# Refining a nanobody against ORF066

Target, ORF066: MTPEQTNALTLIYYYLRQEAADDYETYEHATIKKDGNVEMIEISREQHLEEAMKWAVQEIEKQFKLVPEPNKPTIERN

Starting nanobody (numbered sequentially, like the target): QVQLVESGGGLVQPGGSLRLSCAASGFTPGIVSMAWFRQAPGKEREGVSWLDSIDGSTTYVDSVKDRFTISRHNANNTVYLQMNMLKPEDTAIYYCAAGGFYDSSGGLMALSYWGQGTQVTVSS

Structure prediction before any mutation:
Amino acid sequence: MTPEQTNALTLIYYYLRQEAADDYETYEHATIKKDGNVEMIEISREQHLEEAMKWAVQEIEKQFKLVPEPNKPTIERN
Amino acid sequence: QVQLVESGGGLVQPGGSLRLSCAASGFTPGIVSMAWFRQAPGKEREGVSWLDSIDGSTTYVDSVKDRFTISRHNANNTVYLQMNMLKPEDTAIYYCAAGGFYDSSGGLMALSYWGQGTQVTVSS
Repeated sequence: MTPEQTNALTLIYYYLRQEAADDYETYEHATIKKDGNVEMIEISREQHLEEAMKWAVQEIEKQFKLVPEPNKPTIERN
Repeated sequence: QVQLVESGGGLVQPGGSLRLSCAASGFTPGIVSMAWFRQAPGKEREGVSWLDSIDGSTTYVDSVKDRFTISRHNANNTVYLQMNMLKPEDTAIYYCAAGGFYDSSGGLMALSYWGQGTQVTVSS
């Protein structure tokens, strides 16, 4: 593993470990638009963890080039 | 668990500069993003700048591009906002936020920790 890959994996590990151990019922998410406007929304722990899992998978794929090529598979992320 | 303390605000003339600091204490290895927001009197809170802890990439809203710079020192848990060419419309309380992931396609940030804010006033 490169130093960059090791750093990314370590940070993802600690973040996910912290999230699994926390027991909050709701979380705040911010949508930030190009003009700077912010929409703050409160979401459930279930939705928060789902988004965190999606982010972690996407970040691992990016760092290890599992699905980073310009010719994307039929499964799209967004 | 994590506490954020902003500092460096103050009164400055138009065209001047300020450097804001946000010191994080507590367990920080799980912080994947840090951001600056601001809120002017009578206005809604807006994003200013944010930093991804994995690749170090930085993002700025259009109104502050080329004037503000977000940075982090790797050895400490502090993020900075260097503000140059300040304008009266930059007058606001500036908040530091930290925590979760950032989805660049939607501009979505999962923010767990917020500071109390520091006042910046730009007045002739």

All structures and outcomes here are model predictions, untested by experiment.

## Trial 1

The substitutions V32->F, I54->S and F101->I alter three nanobody residues lying against the target's helices. All touch target W55; V32 also meets Y15, I54 meets A8, L11 and E59, and F101 meets Y15, E51 and A52. The predicted interface is far less stable. No reliable pose emerges, so the cause is unclear.

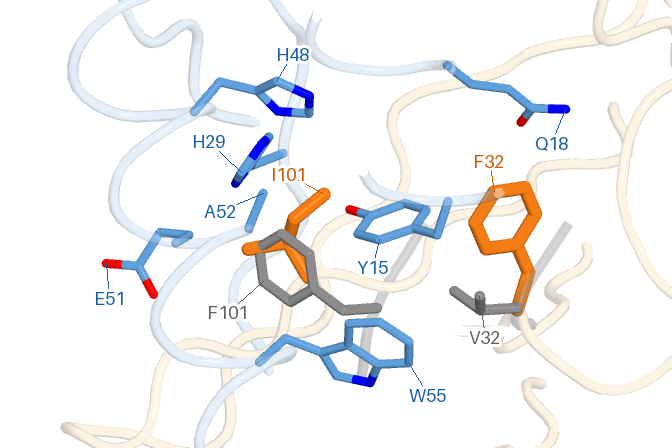
F101->I and V32->F near target Y15, E51 and W55, with old side chains gray, new ones orange and target residues blue. The close-ups each come from a single predicted structure, whose polar contacts are dashed; only those that persist from model to model count as bonds in the text.

## Trial 2

P29->A changes a CDR1 contact with target Y14, and I54->L reshapes the CDR2 residue against target L11 and W55. The pair compromises predicted affinity. Conservative as both look, the model cannot place this variant confidently, and the starting design remains the parent.

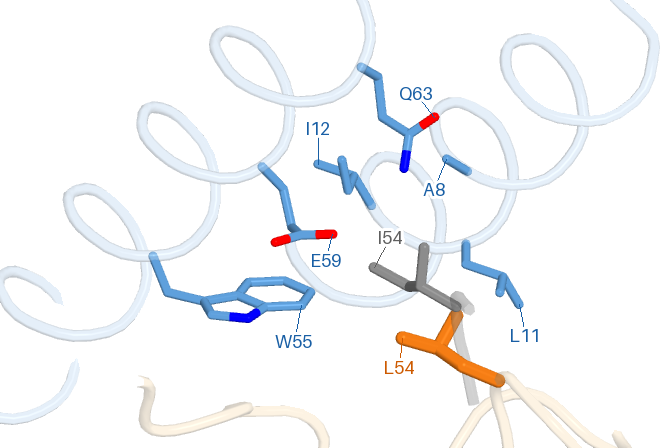
I54->L near target A8, L11, W55 and E59.

## Trial 3

Y102->L and G106->T change CDR3 residues that only graze target W55 and T31, respectively. Honestly, this mutant looks like an improvement in the model, and it becomes the parent. Both positions stay peripheral. Framework D62 gains a backbone hydrogen bond with target K34, while contacts with target E59, H29 and M40 lapse. Any benefit is probably indirect, perhaps through loop shape.

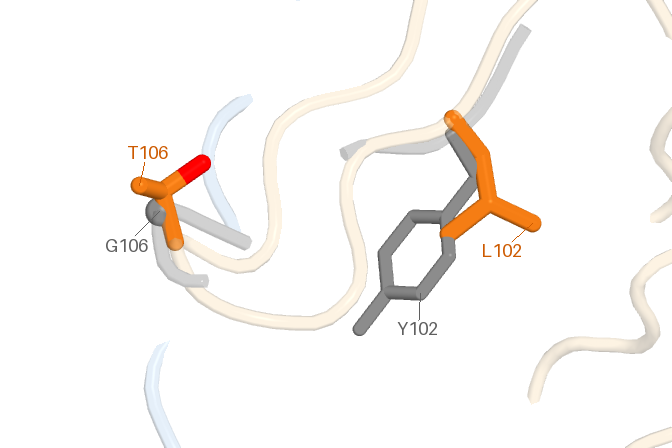
Y102->L and G106->T, with no target residue close enough to draw.

## Trial 4

I54->L comes with D55->G. In the parent, I54 touches target A8, L11, W55 and Q63, and D55 forms a salt bridge with target K62. The modelled interface is much less stable. L54 keeps similar contacts, trading Q63 for E59, but G55 cannot make the bridge. That loss may matter, though leucine also featured in trial 2's setback.

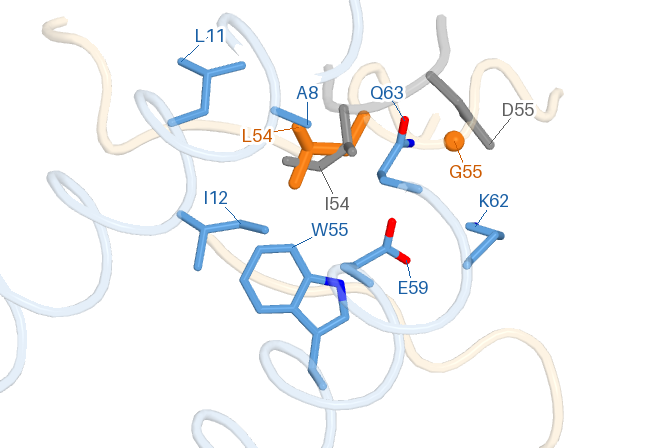
I54->L and D55->G near target L11, W55 and K62.

## Trial 5

Here we have G30->F, F101->R and A110->S. G30 skims target Y14, Y15 and Q18; F101 sits among target Y15, H29, E51, A52 and W55; A110 lightly contacts target H29, H48 and their neighbors. Predicted affinity drops sharply. Yet F30 reaches target T10, L11 and Y14, R101 pairs with E51, and S110 hydrogen-bonds to both histidines. These gains probably cannot repay removing a ring from a largely hydrophobic pocket.

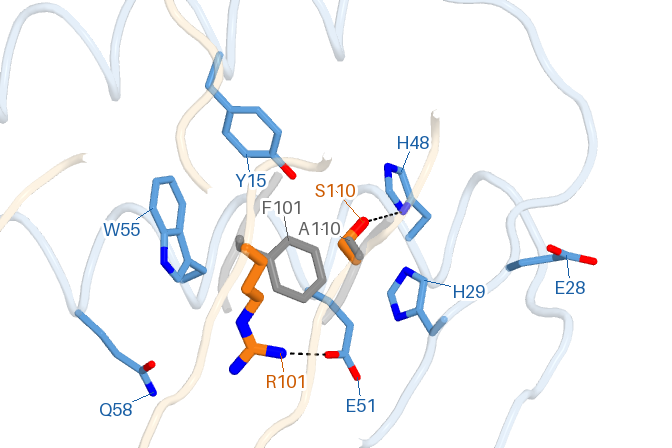
F101->R and A110->S near target H29, H48, E51 and W55.

## Trial 6

V32->L enlarges a side chain against target L11, Y15 and W55, and S53->L replaces one that brushes target N7 and L11. The model sees a step forward, and this becomes the parent. L32 keeps the same partners, L53 stays marginal, and the nanobody adds contacts from I54 to target E59 and L111 to target A30. Leucine at 32 may fill the hydrophobic patch better, though the substitutions are not separated.

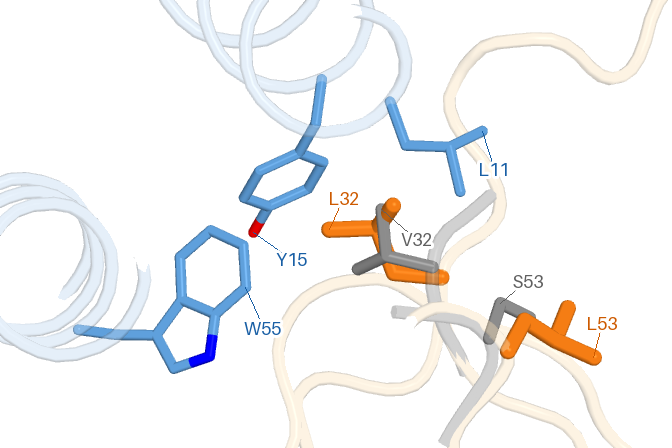
V32->L and S53->L near target L11, Y15 and W55.

## Trial 7

P29->G removes the proline against target Y14. L108->F changes a contact with target H29, and M109->L a residue that touches target I32 and bonds to the A30 backbone. The interface is predicted to be more stable, and all three carry forward. G29 largely releases Y14, F108 and L109 keep their partners, and F101 exchanges target H29 for H48. Plausibly, the new ring suits the histidine and lets F101 settle differently.

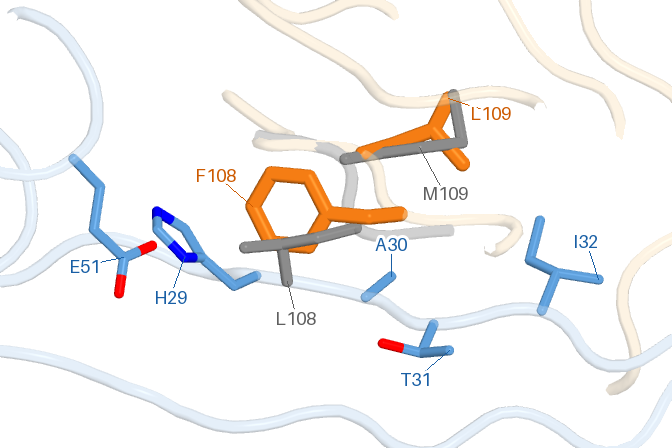
M109->L and L108->F near target H29, A30 and I32.

## Trial 8

G29->M adds a side chain where glycine hardly reaches target Y14, and F108->V shrinks the residue on target H29. Together they weaken predicted affinity. M29 restores the Y14 contact, but V108 shifts to target T31, and F101 returns from H48 to H29. Valine may be too short to cover the histidine.

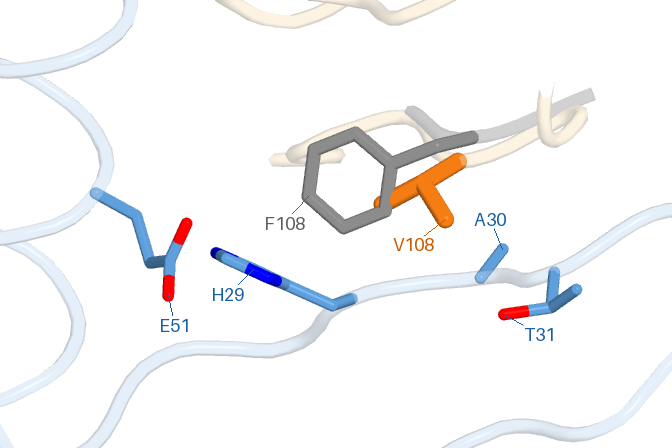
F108->V near target H29 and T31.

## Trial 9

L102->A trims a glancing contact with target W55, while F108->Y adds a hydroxyl beside target H29. This mutant looks like a step backward in the prediction. Y108 hydrogen-bonds to H29, but F101 again leaves target H48. The bond may not repay desolvating the hydroxyl, or the smaller A102 may support the loop less well.

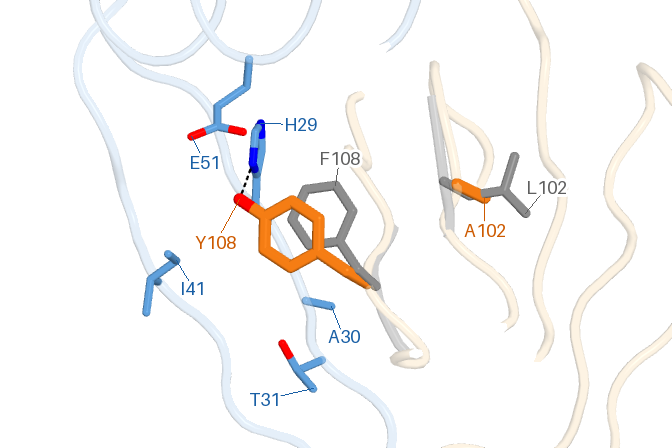
F108->Y and L102->A, with target H29, T31 and E51.

## Trial 10

L109->F, L111->A and Y113->V run along CDR3. L109 and L111 bond to the target strand's backbone at A30 and E28, and lean on I32 and A30; Y113 grazes target Q18. The computed interface is far less stable. The backbone bonds survive, but the side-chain packing disappears, and V113 makes no lasting contact. Strand pairing seems to need well-fitted side chains too.

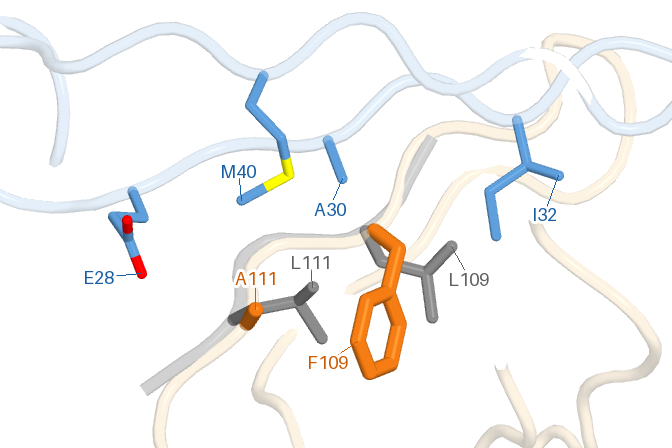
L109->F and L111->A near target E28, A30 and I32.

## Trial 11

W50->D and L109->V change residues resting on target I32, and F101->M changes the ring among target Y15, H48, E51, A52 and W55. Predicted affinity suffers badly. Without a trustworthy pose, I can only suspect the lost aromatic bulk and a charge beside hydrophobic I32.

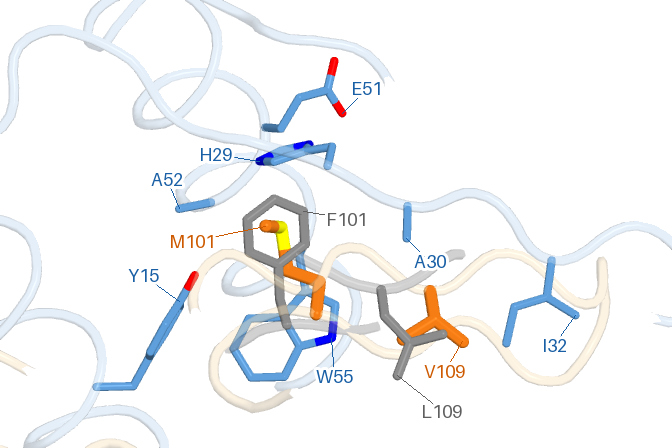
F101->M and L109->V near target Y15, I32 and W55.

## Trial 12

L32->Y, L53->M and I54->R surround target L11. L32 and I54 both touch it and target W55, while L53 is on the fringe. Frankly, the model sees a large step backward. It finds no convincing pose; a bulky phenol and a charged arginine may be hard to fit on this hydrophobic surface.

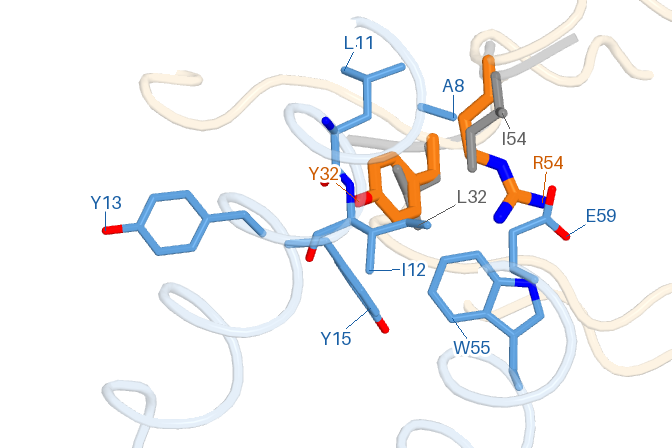
I54->R and L32->Y laid onto the parent's pose, near target L11, Y15 and W55.

## Trial 13

W50->I and G107->I flank target I32, which W50 touches and G107 engages through a backbone hydrogen bond. The predicted interface is less stable. Both interactions persist, though framework W114 loses its hydrogen bond to target E28. Isoleucine may cover less than tryptophan at 50, or constrain the backbone at 107.

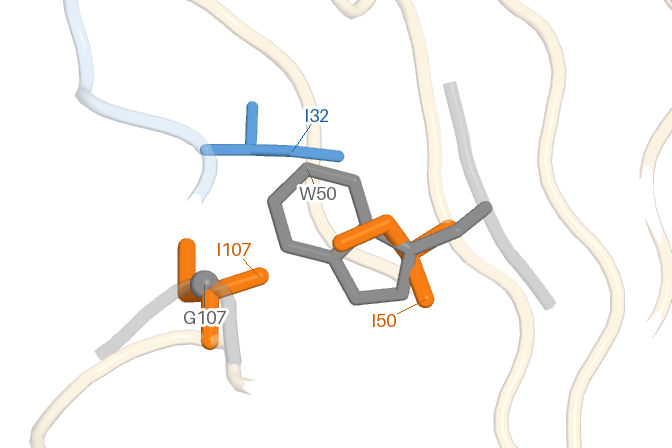
G107->I and W50->I near target I32.

## Trial 14

F108->L restores the original residue against target H29, and L111->F enlarges the one paired with target E28 and touching A30. The pair severely compromises predicted affinity. L108 still meets H29, but F111 loses both the backbone bond and the packing, and D62 lets go of target K34. The ring at 111 probably disturbs the strand pairing.

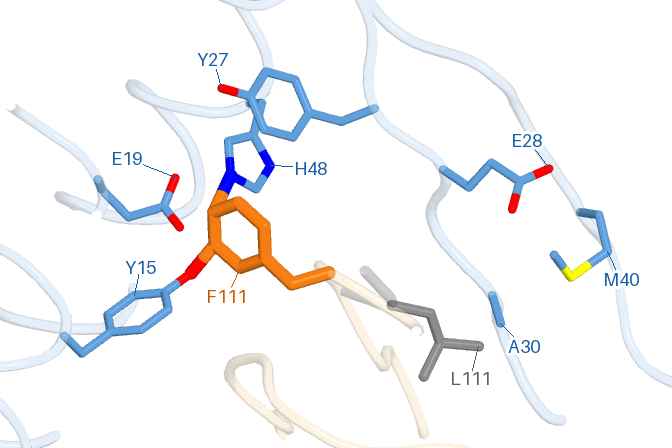
L111->F near target Y27, E28 and A30.

## Trial 15

W50->M, T106->I and G107->V again surround target I32: W50 rests on it, T106 skims it and T31, and G107 bonds to its backbone. In the model, this mutant loses ground. M50 and V107 keep those interactions, but L109 comes off I32 and W114 loses its bond to target E28. As in trial 13, a smaller residue at 50 and a branched one at 107 are both suspects.

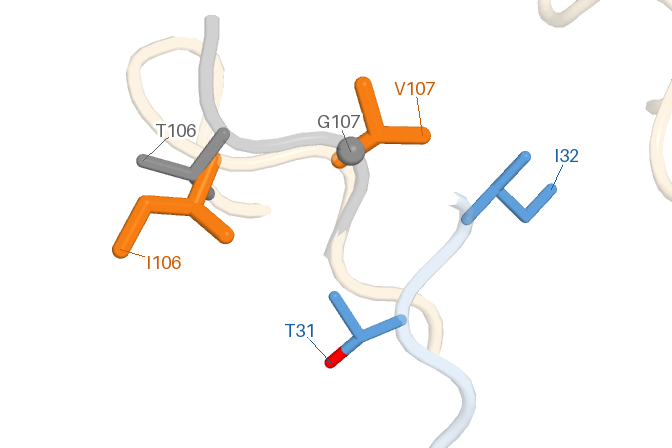
G107->V and T106->I near target T31 and I32.

## Trial 16

T28->V and G100->M change residues just reaching target Q18 and Y15, respectively, while L32->F changes the contact with target L11, Y15 and W55. The modelled interface is much less stable. The pose shifts: CDR1 gains hydrogen bonds to target Y14, R17 and Q18, and M100 meets Y15 and W55, but F32 and I54 both lose W55. The added bulk likely crowds them out.

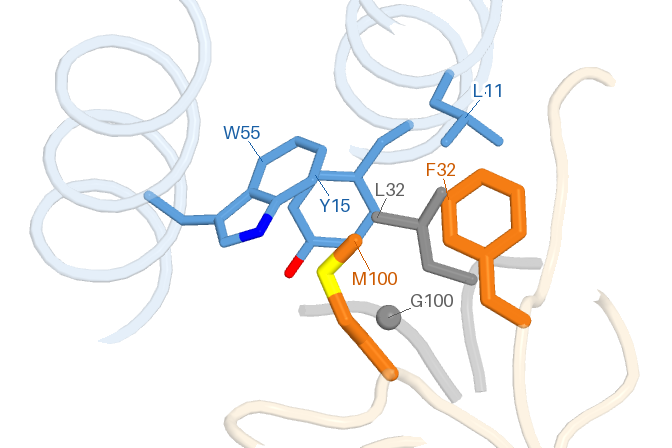
L32->F and G100->M near target L11, Y15 and W55.

## Trial 17

W50->F shrinks the ring on target I32, and F101->R puts a charge in the pocket lined by target Y15, H48, E51, A52 and W55. Predicted affinity falls steeply. No dependable pose results, but the parallel with trial 5 suggests that arginine suits this pocket poorly.

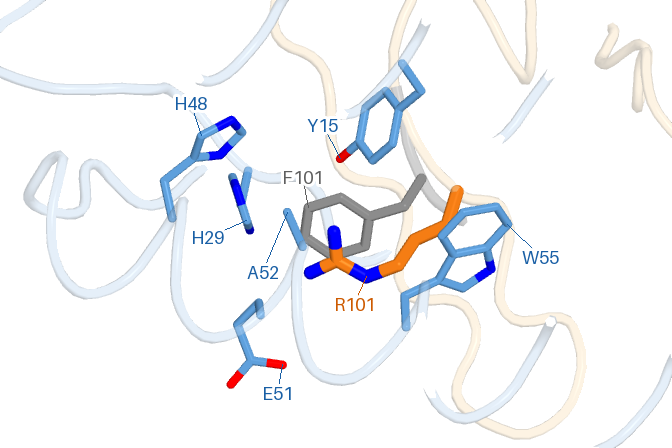
F101->R near target Y15, E51 and W55.

## Trial 18

G107->K and Y113->R add positive charges where glycine bonds to the target I32 backbone and tyrosine grazes target Q18. Honestly, the prediction is a major setback. K107 keeps the backbone bond and R113 hydrogen-bonds to target Y24, but L109 loses target I32 and F101 loses target H48. A side chain at 107 may again disturb CDR3.

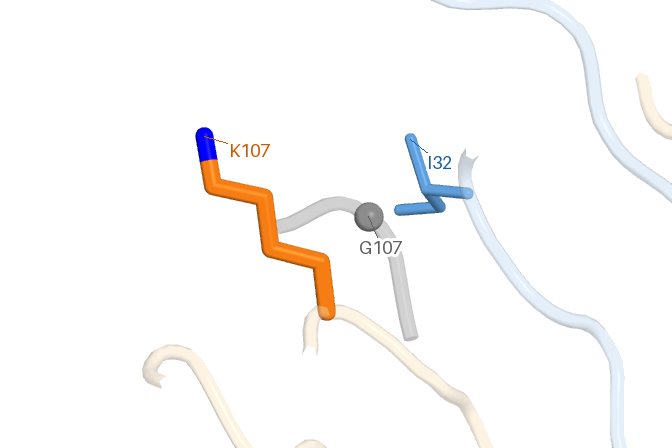
G107->K near target I32.

## What ORF066 wants from a binder

The best design comes from trial 7 and is predicted to be far better than the start, with a confidently modelled interface. It carries P29->G, V32->L, S53->L, Y102->L, G106->T, L108->F and M109->L.

Final sequence: QVQLVESGGGLVQPGGSLRLSCAASGFTGGILSMAWFRQAPGKEREGVSWLDLIDGSTTYVDSVKDRFTISRHNANNTVYLQMNMLKPEDTAIYYCAAGGFLDSSTGFLALSYWGQGTQVTVSS

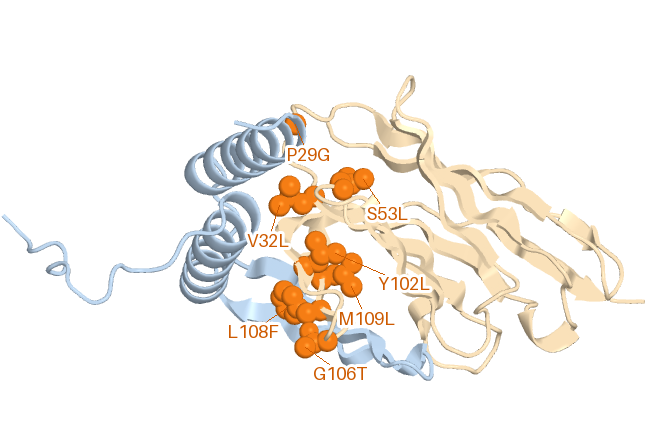
The final complex, with the target pale blue, the nanobody pale orange and substituted side chains as orange spheres.

On the target's helices, the predictions favor closely fitted hydrophobic residues: nanobody L32 and I54 against target L11 and W55, and F101 among target Y15, H48, E51, A52 and W55.

Along the target's strand, they favor backbone pairing from nanobody G107, L109 and L111 to target I32, A30 and E28. Glycine suits 107, leucines suit 109 and 111, F108 covers target H29, and W50 covers I32. The framework extends this grip, with F37 against target I32 and V38, G47 and D62 bonding to target G36 and K34, and W114 meeting target E28 and M40.

Since every trial combines substitutions, individual preferences remain inferences. Still, the predictions argue against aromatics at 32, 109 or 111, charges at 50, 54 or 101, any side chain at 107, and trading hydrophobic packing for extra hydrogen bonds or salt bridges.